# A minibinder for a dinitrogenase cofactor biosynthesis domain protein

The target is the dinitrogenase iron-molybdenum cofactor biosynthesis domain-containing protein from Candidatus Bathyarchaeota archaeon.

Target sequence: MRNMENSFSASGYGRGSGYGRRRGGMPPGAPPMPYPPQPMQPPKIPTGTFKVAIACEGNGGLDDVVSPRFGRCPAFTIVTIENRAVKNVEVMPNQAVYAARGAGIAAVQALASRGVNIIAAGRFGPWASSASAQFGIQLLIVPPGMRVRDAINAHILARR

Starting binder sequence: EEKMTRAEIRELAREIFQEMSPENRRRQLEIYRKRAASGAFSDLDPDMKLFFEVMLELLEAWEEANQ

Modelled complex:
Amino acid sequence: MRNMENSFSASGYGRGSGYGRRRGGMPPGAPPMPYPPQPMQPPKIPTGTFKVAIACEGNGGLDDVVSPRFGRCPAFTIVTIENRAVKNVEVMPNQAVYAARGAGIAAVQALASRGVNIIAAGRFGPWASSASAQFGIQLLIVPPGMRVRDAINAHILARR
Amino acid sequence: EEKMTRAEIRELAREIFQEMSPENRRRQLEIYRKRAASGAFSDLDPDMKLFFEVMLELLEAWEEANQ
């Protein structure tokens, strides 16, 4: 007989996305709320010459798209802005993507060593935020999927 | 990011330090010294404070050995 052969009815699957909501339900023993996140302010765009690193979903470049996450993106596009224009574009593969832990802080340290002043990505974790504050690097949240060139134009070059 | 043990934090600091060029290490040492002297590490999460303190220790030991 055709059973309930609904091949999946078995688990009747609810949701158990038991996940992520870590915020609401917290780990046992954790404090009721972690540190308030450090508020991010709109970046003050430097005058003169400066570098912006954009976290990318692919191999980098102005036609790549902004990654939703910073520390484990595959590559950064690093642009040098001078006199409100792009003077140079380079791509840096992100070695921190292979880190077992601490990818965000490792990525910030690598970008700091390249003289980066502003980092753009879809979101940043607390280690990346703390490290960037220590190096005076501004963080810019940009919608994931936006083209790198469009993000630069909209958030860096078009500021008033 | 998962919570790291103190040993893992020390290992992370060593790994990052080892990838730094000597020029980057000198620049970072200056920054770390200024931040430590101003008390900037005292307000950090304990795990992040440990990371930055270990990094400073590594940078200072490196500078002393390379005098």

All structures and binding outcomes described here are computer predictions, not measurements.

## 1. Leu12→Gln

In the starting binder, which serves as the reference, Leu12 of helix 1 rests against target Gly102. Introduced into this binder, Leu12→Gln is a predicted setback for binding, and the reference stands.

The mutant cannot be placed reliably on the target. Glycine offers no side chain to pair with, so a polar amide probably covers this patch less well than leucine does.

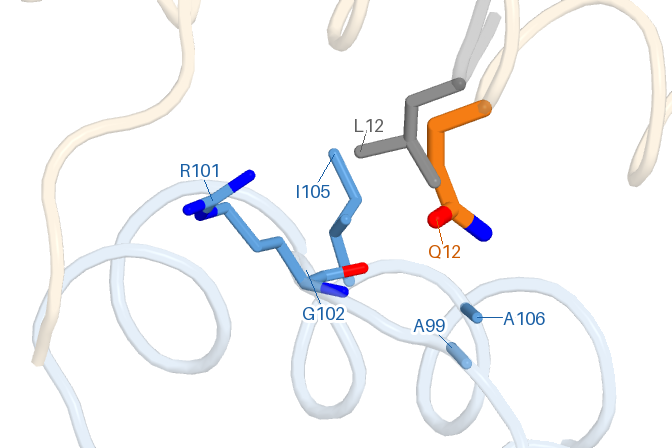
Binder Leu12→Gln, with the old side chain in gray, the new one in orange, and target residues including Arg101, Gly102 and Ile105 in blue. Only one of the repeated predictions is pictured each time, with dashes for its possible hydrogen bonds; only those that persist from model to model count as bonds in the text.

## 2. Phe41→Tyr + Asp47→Pro

Phe41, in a binder loop, grazes target Gln134, while Asp47, in binder helix 3, lies against target Trp127. Given both mutations, predicted binding drops, and neither is kept.

No dependable bound structure emerges. Proline may distort the helix beside the tryptophan, or the added tyrosine hydroxyl may be poorly accommodated, but the effects cannot be separated.

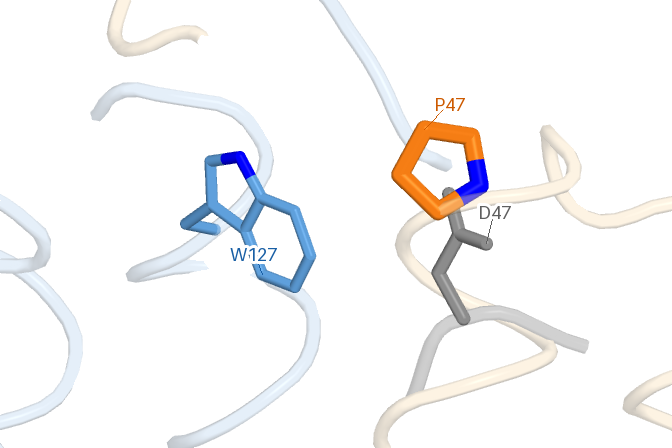
Binder Asp47→Pro beside target Trp127.

## 3. Phe52→Asn

Phe52, in binder helix 3, nestles among target Ile105, Ala131 and Gln134. The computed change in binding for Phe52→Asn is a decrease, so phenylalanine stays.

The mutant's contacts are uncertain. A small, polar asparagine presumably cannot replace an aromatic ring on this largely nonpolar surface.

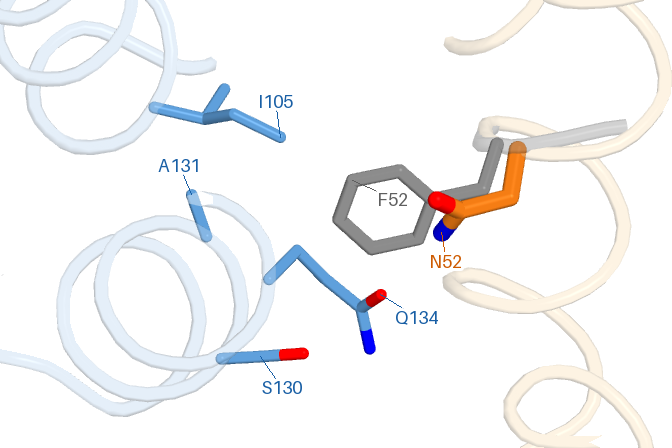
Binder Phe52→Asn, laid onto the reference pose, with target Ile105, Ser130, Ala131 and Gln134.

## 4. Lys3→Ile

Lys3 lies in the binder's N-terminal loop and has no persistent partner on the target. Lys3→Ile is predicted to be neutral for binding and is not adopted.

The mutant's bound geometry is unresolved, but the result is consistent with a lysine that contributes little to recognition.

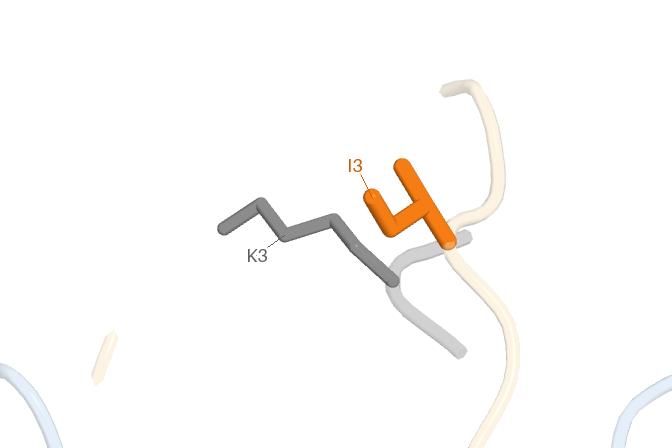
Binder Lys3→Ile, with no target residue near enough to be drawn.

## 5. Met4→Trp

Met4, in the same binder loop, touches target Arg101 and Trp127. With tryptophan here, modelled binding falls, and the mutant is set aside.

Its position on the target is ill defined. A flexible methionine can adapt to large neighbours, whereas a rigid indole may be too bulky for the space.

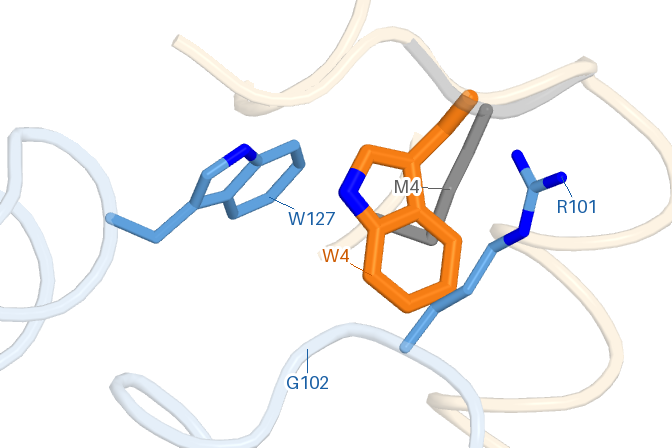
Binder Met4→Trp, superimposed on the reference pose, with target Arg101, Gly102 and Trp127.

## 6. Glu8→Pro

Glu8, in binder helix 1, lies alongside target Arg101. The predicted effect of Glu8→Pro is weaker binding, leaving the reference unchanged.

There is no trustworthy complex to inspect. Proline lacks the backbone amide hydrogen that a helix uses and may disturb helix 1; the mutation also removes a negative charge near the arginine.

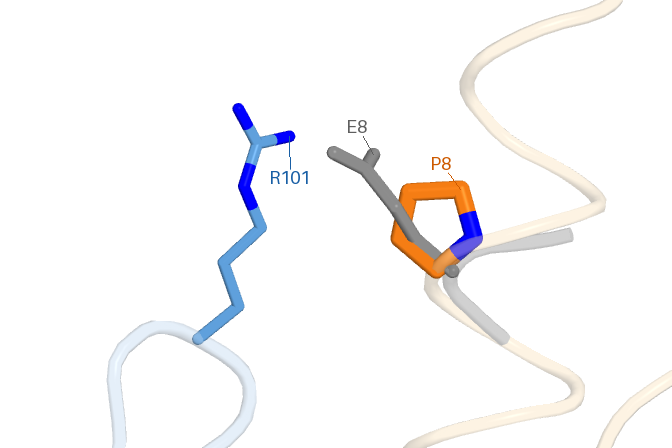
Binder Glu8→Pro, laid onto the reference pose, beside target Arg101.

## 7. Ile16→Tyr

Ile16, further along binder helix 1, meets target Ala106. In this binder, Ile16→Tyr is a setback for computed binding and is discarded.

The mutant settles into no clear binding mode. The target helix probably approaches too closely at this small alanine to admit a long ring with a polar tip.

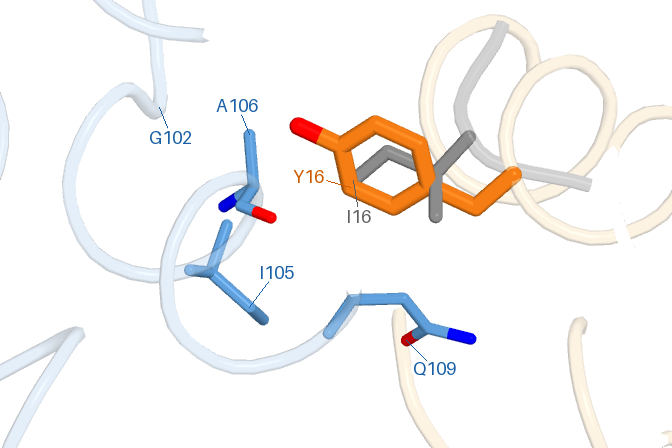
Binder Ile16→Tyr with target Gly102, Ile105, Ala106 and Gln109.

## 8. Met48→Gln

Met48, in binder helix 3, leans on target Trp127 and Ser130. Given Met48→Gln, predicted binding stays about level, and the reference is retained.

The new contacts cannot be assigned with confidence. Glutamine resembles methionine in length and flexibility, and its acceptance suggests that this position need not be strictly hydrophobic.

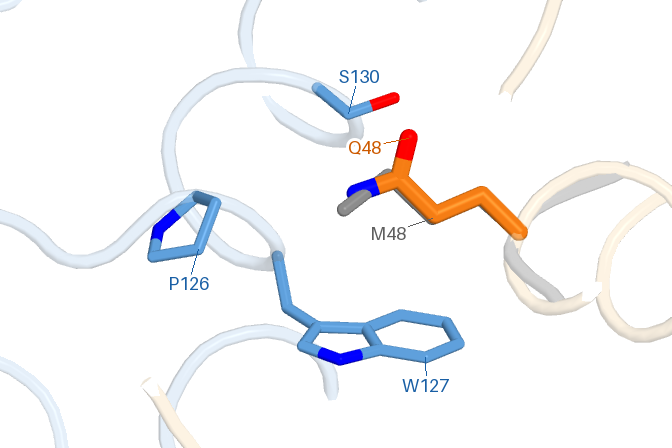
Binder Met48→Gln, overlaid on the reference pose, with target Pro126, Trp127 and Ser130.

## 9. Gln28→Phe

Gln28, in binder helix 2, only brushes target Gln109, Ala112 and Phe135. The computed change in binding for Gln28→Phe is an increase, and this mutant becomes the reference.

The new ring packs against target Ala112, Ser113 and Phe135. Elsewhere, binder Arg27 gains a hydrogen bond to the backbone of target Ala112, and binder Phe52 reaches target Ser130. Phenylalanine probably fills a partly nonpolar patch that glutamine covers only loosely.

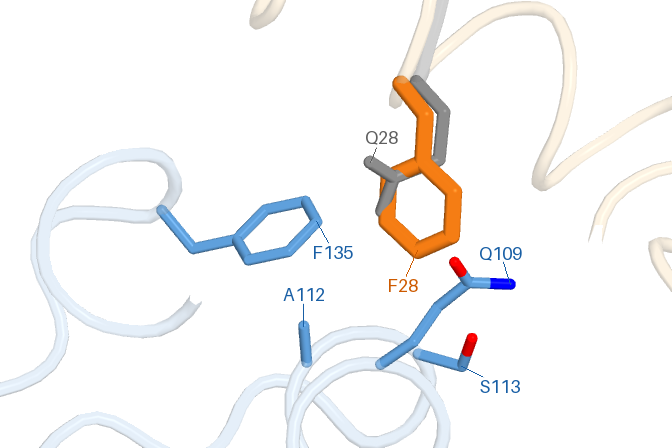
Binder Gln28→Phe with target Gln109, Ala112, Ser113 and Phe135.

## 10. Met48→Leu

In the new reference, binder Met48 contacts target Pro126 and Trp127. Met48→Leu is a neutral change for predicted binding and is not carried forward.

Leucine keeps the contact with target Trp127 but not Pro126, and binder Phe52 parts from target Ser130. Since glutamine is also tolerated, the exact side chain at binder position 48 appears to matter little.

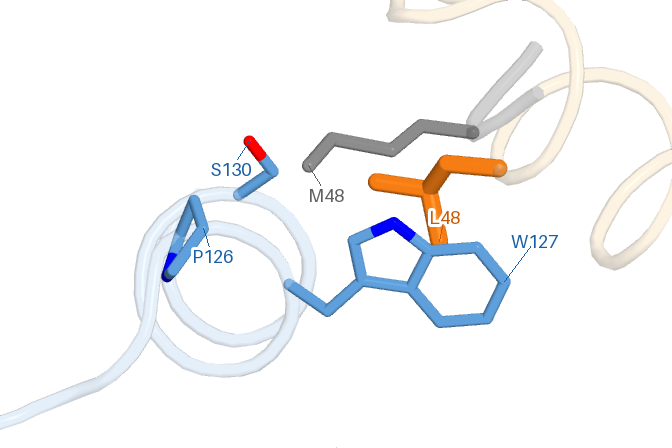
Binder Met48→Leu with target Pro126, Trp127 and Ser130.

## 11. Ile16→His

Binder Ile16 now sits against target Ala106 and Gln109. With histidine in its place, modelled binding drops sharply, so the mutation is rejected.

No reliable arrangement of the complex is found. As with tyrosine, a flat, polar ring seems a poor substitute for an aliphatic side chain against this target helix.

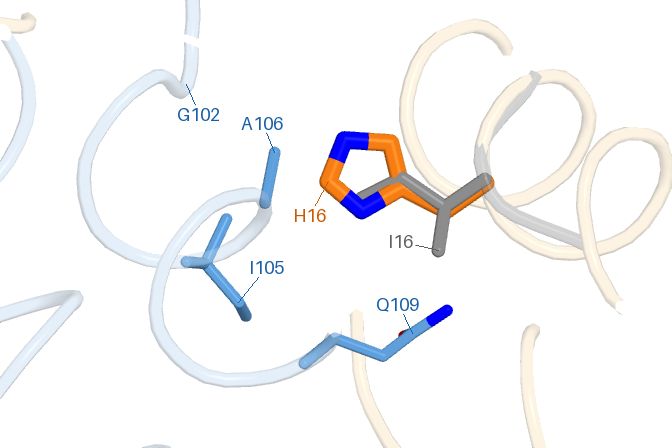
Binder Ile16→His, laid onto the reference pose, with target Gly102, Ile105, Ala106 and Gln109.

## 12. Met20→Leu

Met20, in the loop between binder helices 1 and 2, makes glancing contact with target Gln109. The predicted change for Met20→Leu is a large increase in binding. The mutant, which also carries Phe28, becomes the reference.

The binder shifts on the target, yet the leucine itself only skims target Ser113, so its contacts do not explain the gain. A less flexible side chain may help set the loop and its flanking helices in a more favorable arrangement.

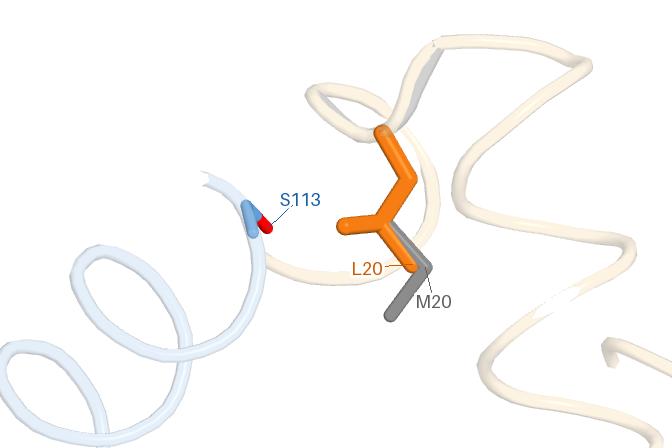
Binder Met20→Leu near target Ser113, with the previous binder laid onto the new pose.

## 13. Asn24→Lys

Asn24, in binder helix 2, rests on target Ser113 and forms a hydrogen bond to its backbone. Asn24→Lys is a major setback for predicted binding, and asparagine is kept.

Lysine still touches the serine, but the hydrogen bond is gone and the binder moves. Binder Ile9 loses contact with target Trp127, as does binder Phe28 with target Ser113. The short amide probably fixes a spacing that a long, charged side chain cannot maintain.

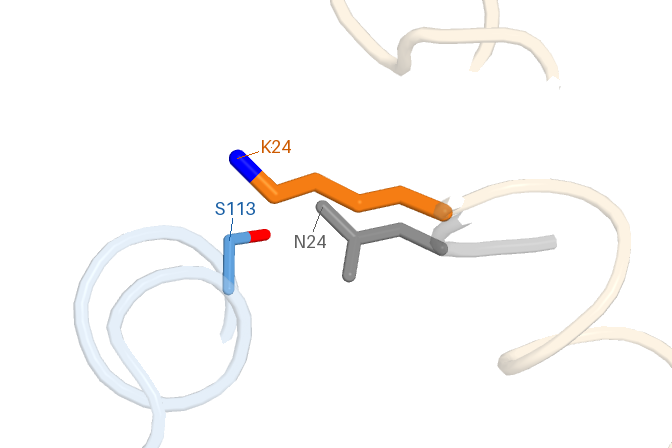
Binder Asn24→Lys beside target Ser113.

## 14. Ala36→Gly

Ala36, in binder helix 2, makes no lasting contact with the target. Given Ala36→Gly, computed binding declines, and the reference holds.

Glycine likewise stays clear of the target, but the binder repositions and its Glu2 backbone loses a hydrogen bond to target Trp127. Glycine's low helix propensity may loosen a helix that carries interface residues.

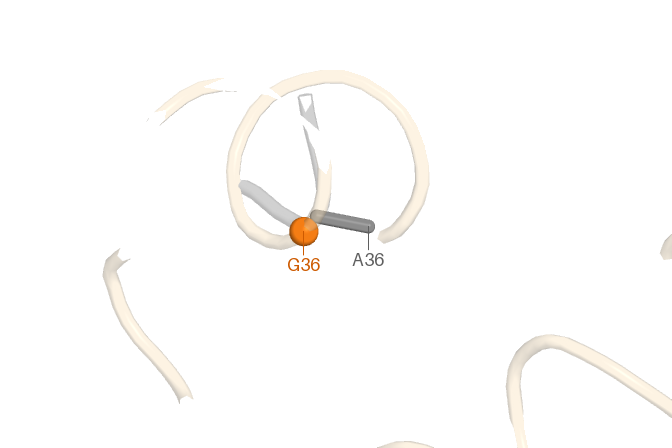
Binder Ala36→Gly, with no target residue within drawing range.

## 15. Pro46→Asp

Pro46, near the start of binder helix 3, has no regular target partner. The expected change in binding for Pro46→Asp is a decrease, so proline remains.

Aspartate finds no partner either. The pose changes, and the hydrogen bond from the binder's Glu2 backbone to target Trp127 is again lost. The cause is probably indirect, perhaps a loss of rigidity where the helix begins.

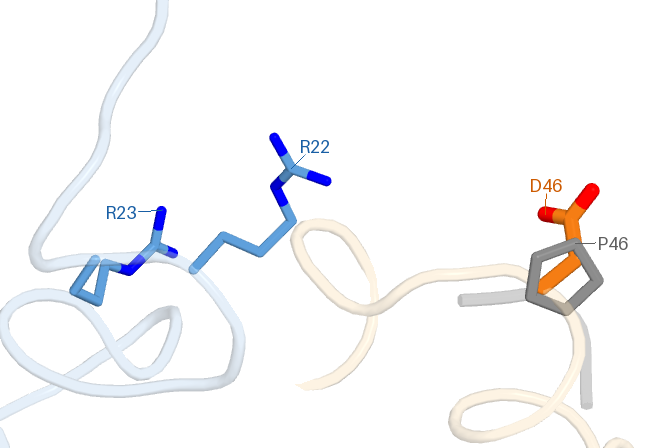
Binder Pro46→Asp with target Arg22 and Arg23.

## 16. Leu44→Ile

Leu44, in the loop before binder helix 3, lightly touches target Ser130 and Gln134. Leu44→Ile is unfavorable for modelled binding and is not retained.

Isoleucine keeps only the faint contact with target Ser130, and the binder sits differently. Moving the branch point closer to the backbone may alter the loop's packing, although such marginal contacts offer little explanation.

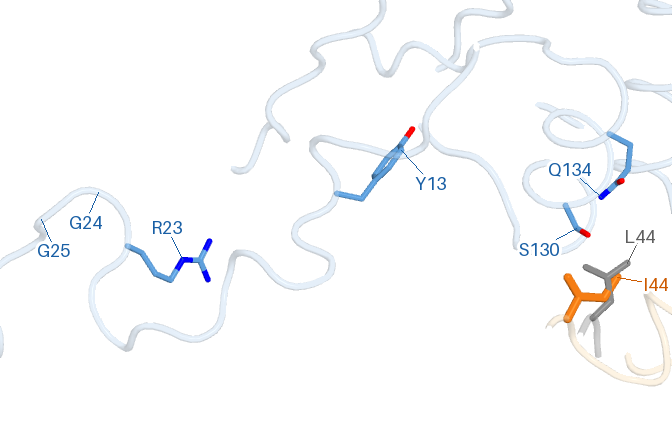
Binder Leu44→Ile with target residues including Tyr13, Arg23, Ser130 and Gln134.

## 17. Ala40→Ser + Glu53→Leu

Ala40, in a binder loop, just reaches target Gln134, while Glu53, in binder helix 3, has no consistent target contact. With the pair introduced, predicted binding falls steeply, and both are dropped.

Serine still grazes target Gln134, and leucine does not engage the target. As the binder shifts, its Arg35 exchanges its hydrogen bond to target Gln134 for one to that residue's backbone. The binder's Glu2 backbone loses its bond to target Trp127, while its Lys3 backbone gains one to target Arg101. Either mutation might act by changing the binder's internal packing.

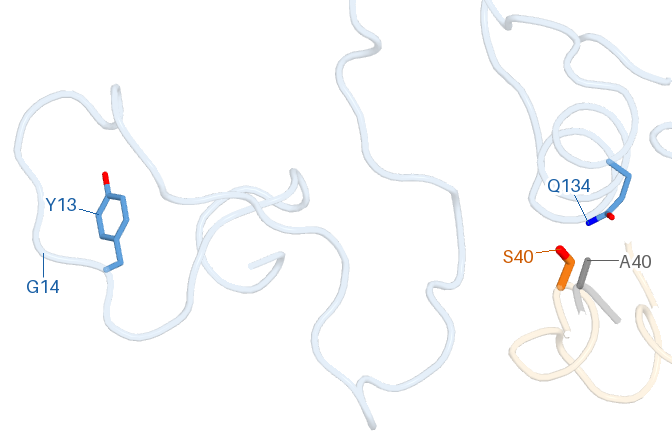
Binder Ala40→Ser with target Tyr13, Gly14 and Gln134.

## 18. Lys49→Glu + Leu56→Ile

Lys49 and Leu56 both belong to binder helix 3, and neither is in steady contact with the target. The computed change for the pair is a large decrease in binding, and the reference stands.

The mutant has no well-defined placement. Charge reversal could upset local electrostatics, and β-branched isoleucine could disturb the helix or its packing, but neither can be singled out.

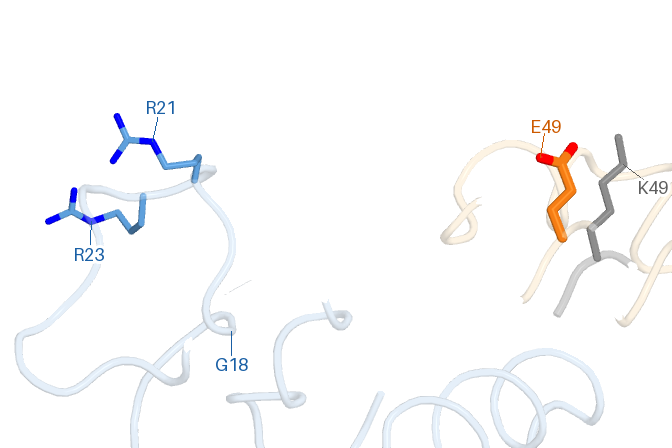
Binder Lys49→Glu with target Gly18, Arg21 and Arg23.

## 19. Ile16→Leu + Glu57→Asp

Ile16, in binder helix 1, contacts target Ala106 and Gln109, whereas Glu57, in binder helix 3, has no stable target contact. Together, the mutations bring a large improvement in predicted binding, and both are kept.

Binder Leu16 lies against target Ile105 and Ala106, and its backbone forms a hydrogen bond with target Gln109, against which binder Leu20 now settles. Binder Asp57 makes no lasting contact. The accompanying shift costs the hydrogen bonds from the binder's Glu2 backbone to target Trp127 and from binder Tyr32 to target Gln109, along with binder Met4's contact with target Gly102.

Leucine plausibly fits this helix better than isoleucine while avoiding the polar rings of tyrosine and histidine. It is not tested alone, however, so the credit belongs to the pair.

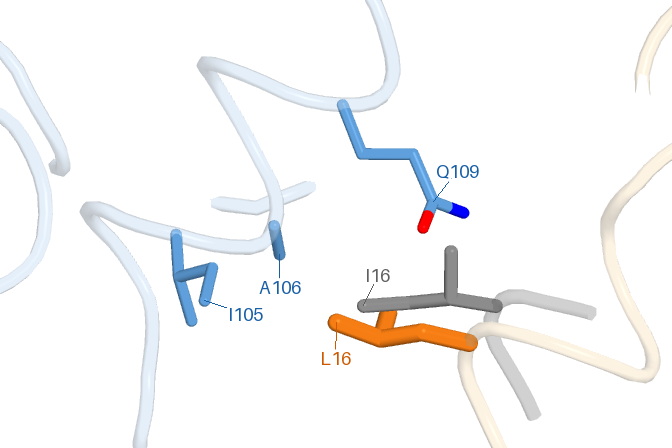
Binder Ile16→Leu with target Ile105, Ala106 and Gln109.

## The final binder and what the target favors

The best design is mutant 19, which carries Ile16→Leu + Met20→Leu + Gln28→Phe + Glu57→Asp. Its interface is confidently modelled, and it is predicted to bind far better than the starting binder.

Final binder sequence: EEKMTRAEIRELARELFQELSPENRRRFLEIYRKRAASGAFSDLDPDMKLFFEVMLDLLEAWEEANQ

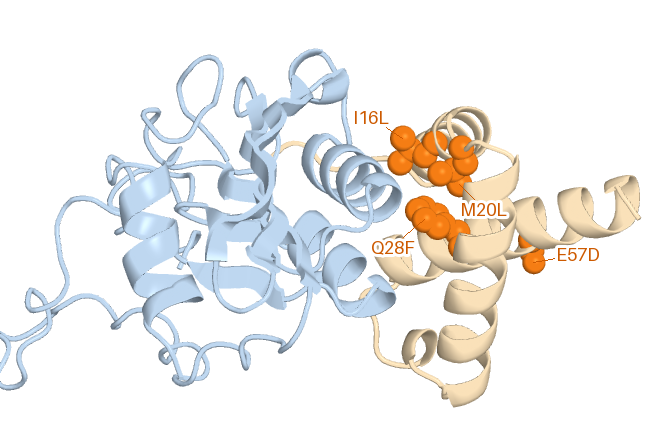
The whole final complex, with the target in pale blue, the binder in pale orange and the side chains that differ from the start as orange spheres.

The predictions favor nonpolar and aromatic coverage of the target's helices. Binder Phe28, Ile31 and Tyr32 gather around target Phe135. Binder Phe51 and Phe52 cover target Ile105, with the latter ring extending to target Ser130, Ala131 and Gln134. Target Trp127 is met by binder Met4, Ile9, Asp47, Met48 and Phe51. Within the binder, phenylalanine is preferred to an amide at positions 28 and 52, leucine to methionine at 20, and an aliphatic side chain to a polar ring at 16, while position 48 is tolerant.

Polar contacts border this core. Binder Glu11 and Glu15 form salt bridges with target Arg101, binder Arg27 hydrogen-bonds to the backbone of target Ala112, and binder Arg35 to target Gln134, although none of these binder residues is tested by mutation. Beside target Ser113, the predictions favor a short asparagine over lysine at binder position 24.

In the binder, they disfavor polar amides at positions 12 and 52, tyrosine or histidine at 16, tryptophan at 4, and helix-weakening residues such as proline at 8 or glycine at 36. They also favor preserving binder Leu44 and Pro46, which have little or no contact with the target but probably help hold the binding surface in shape.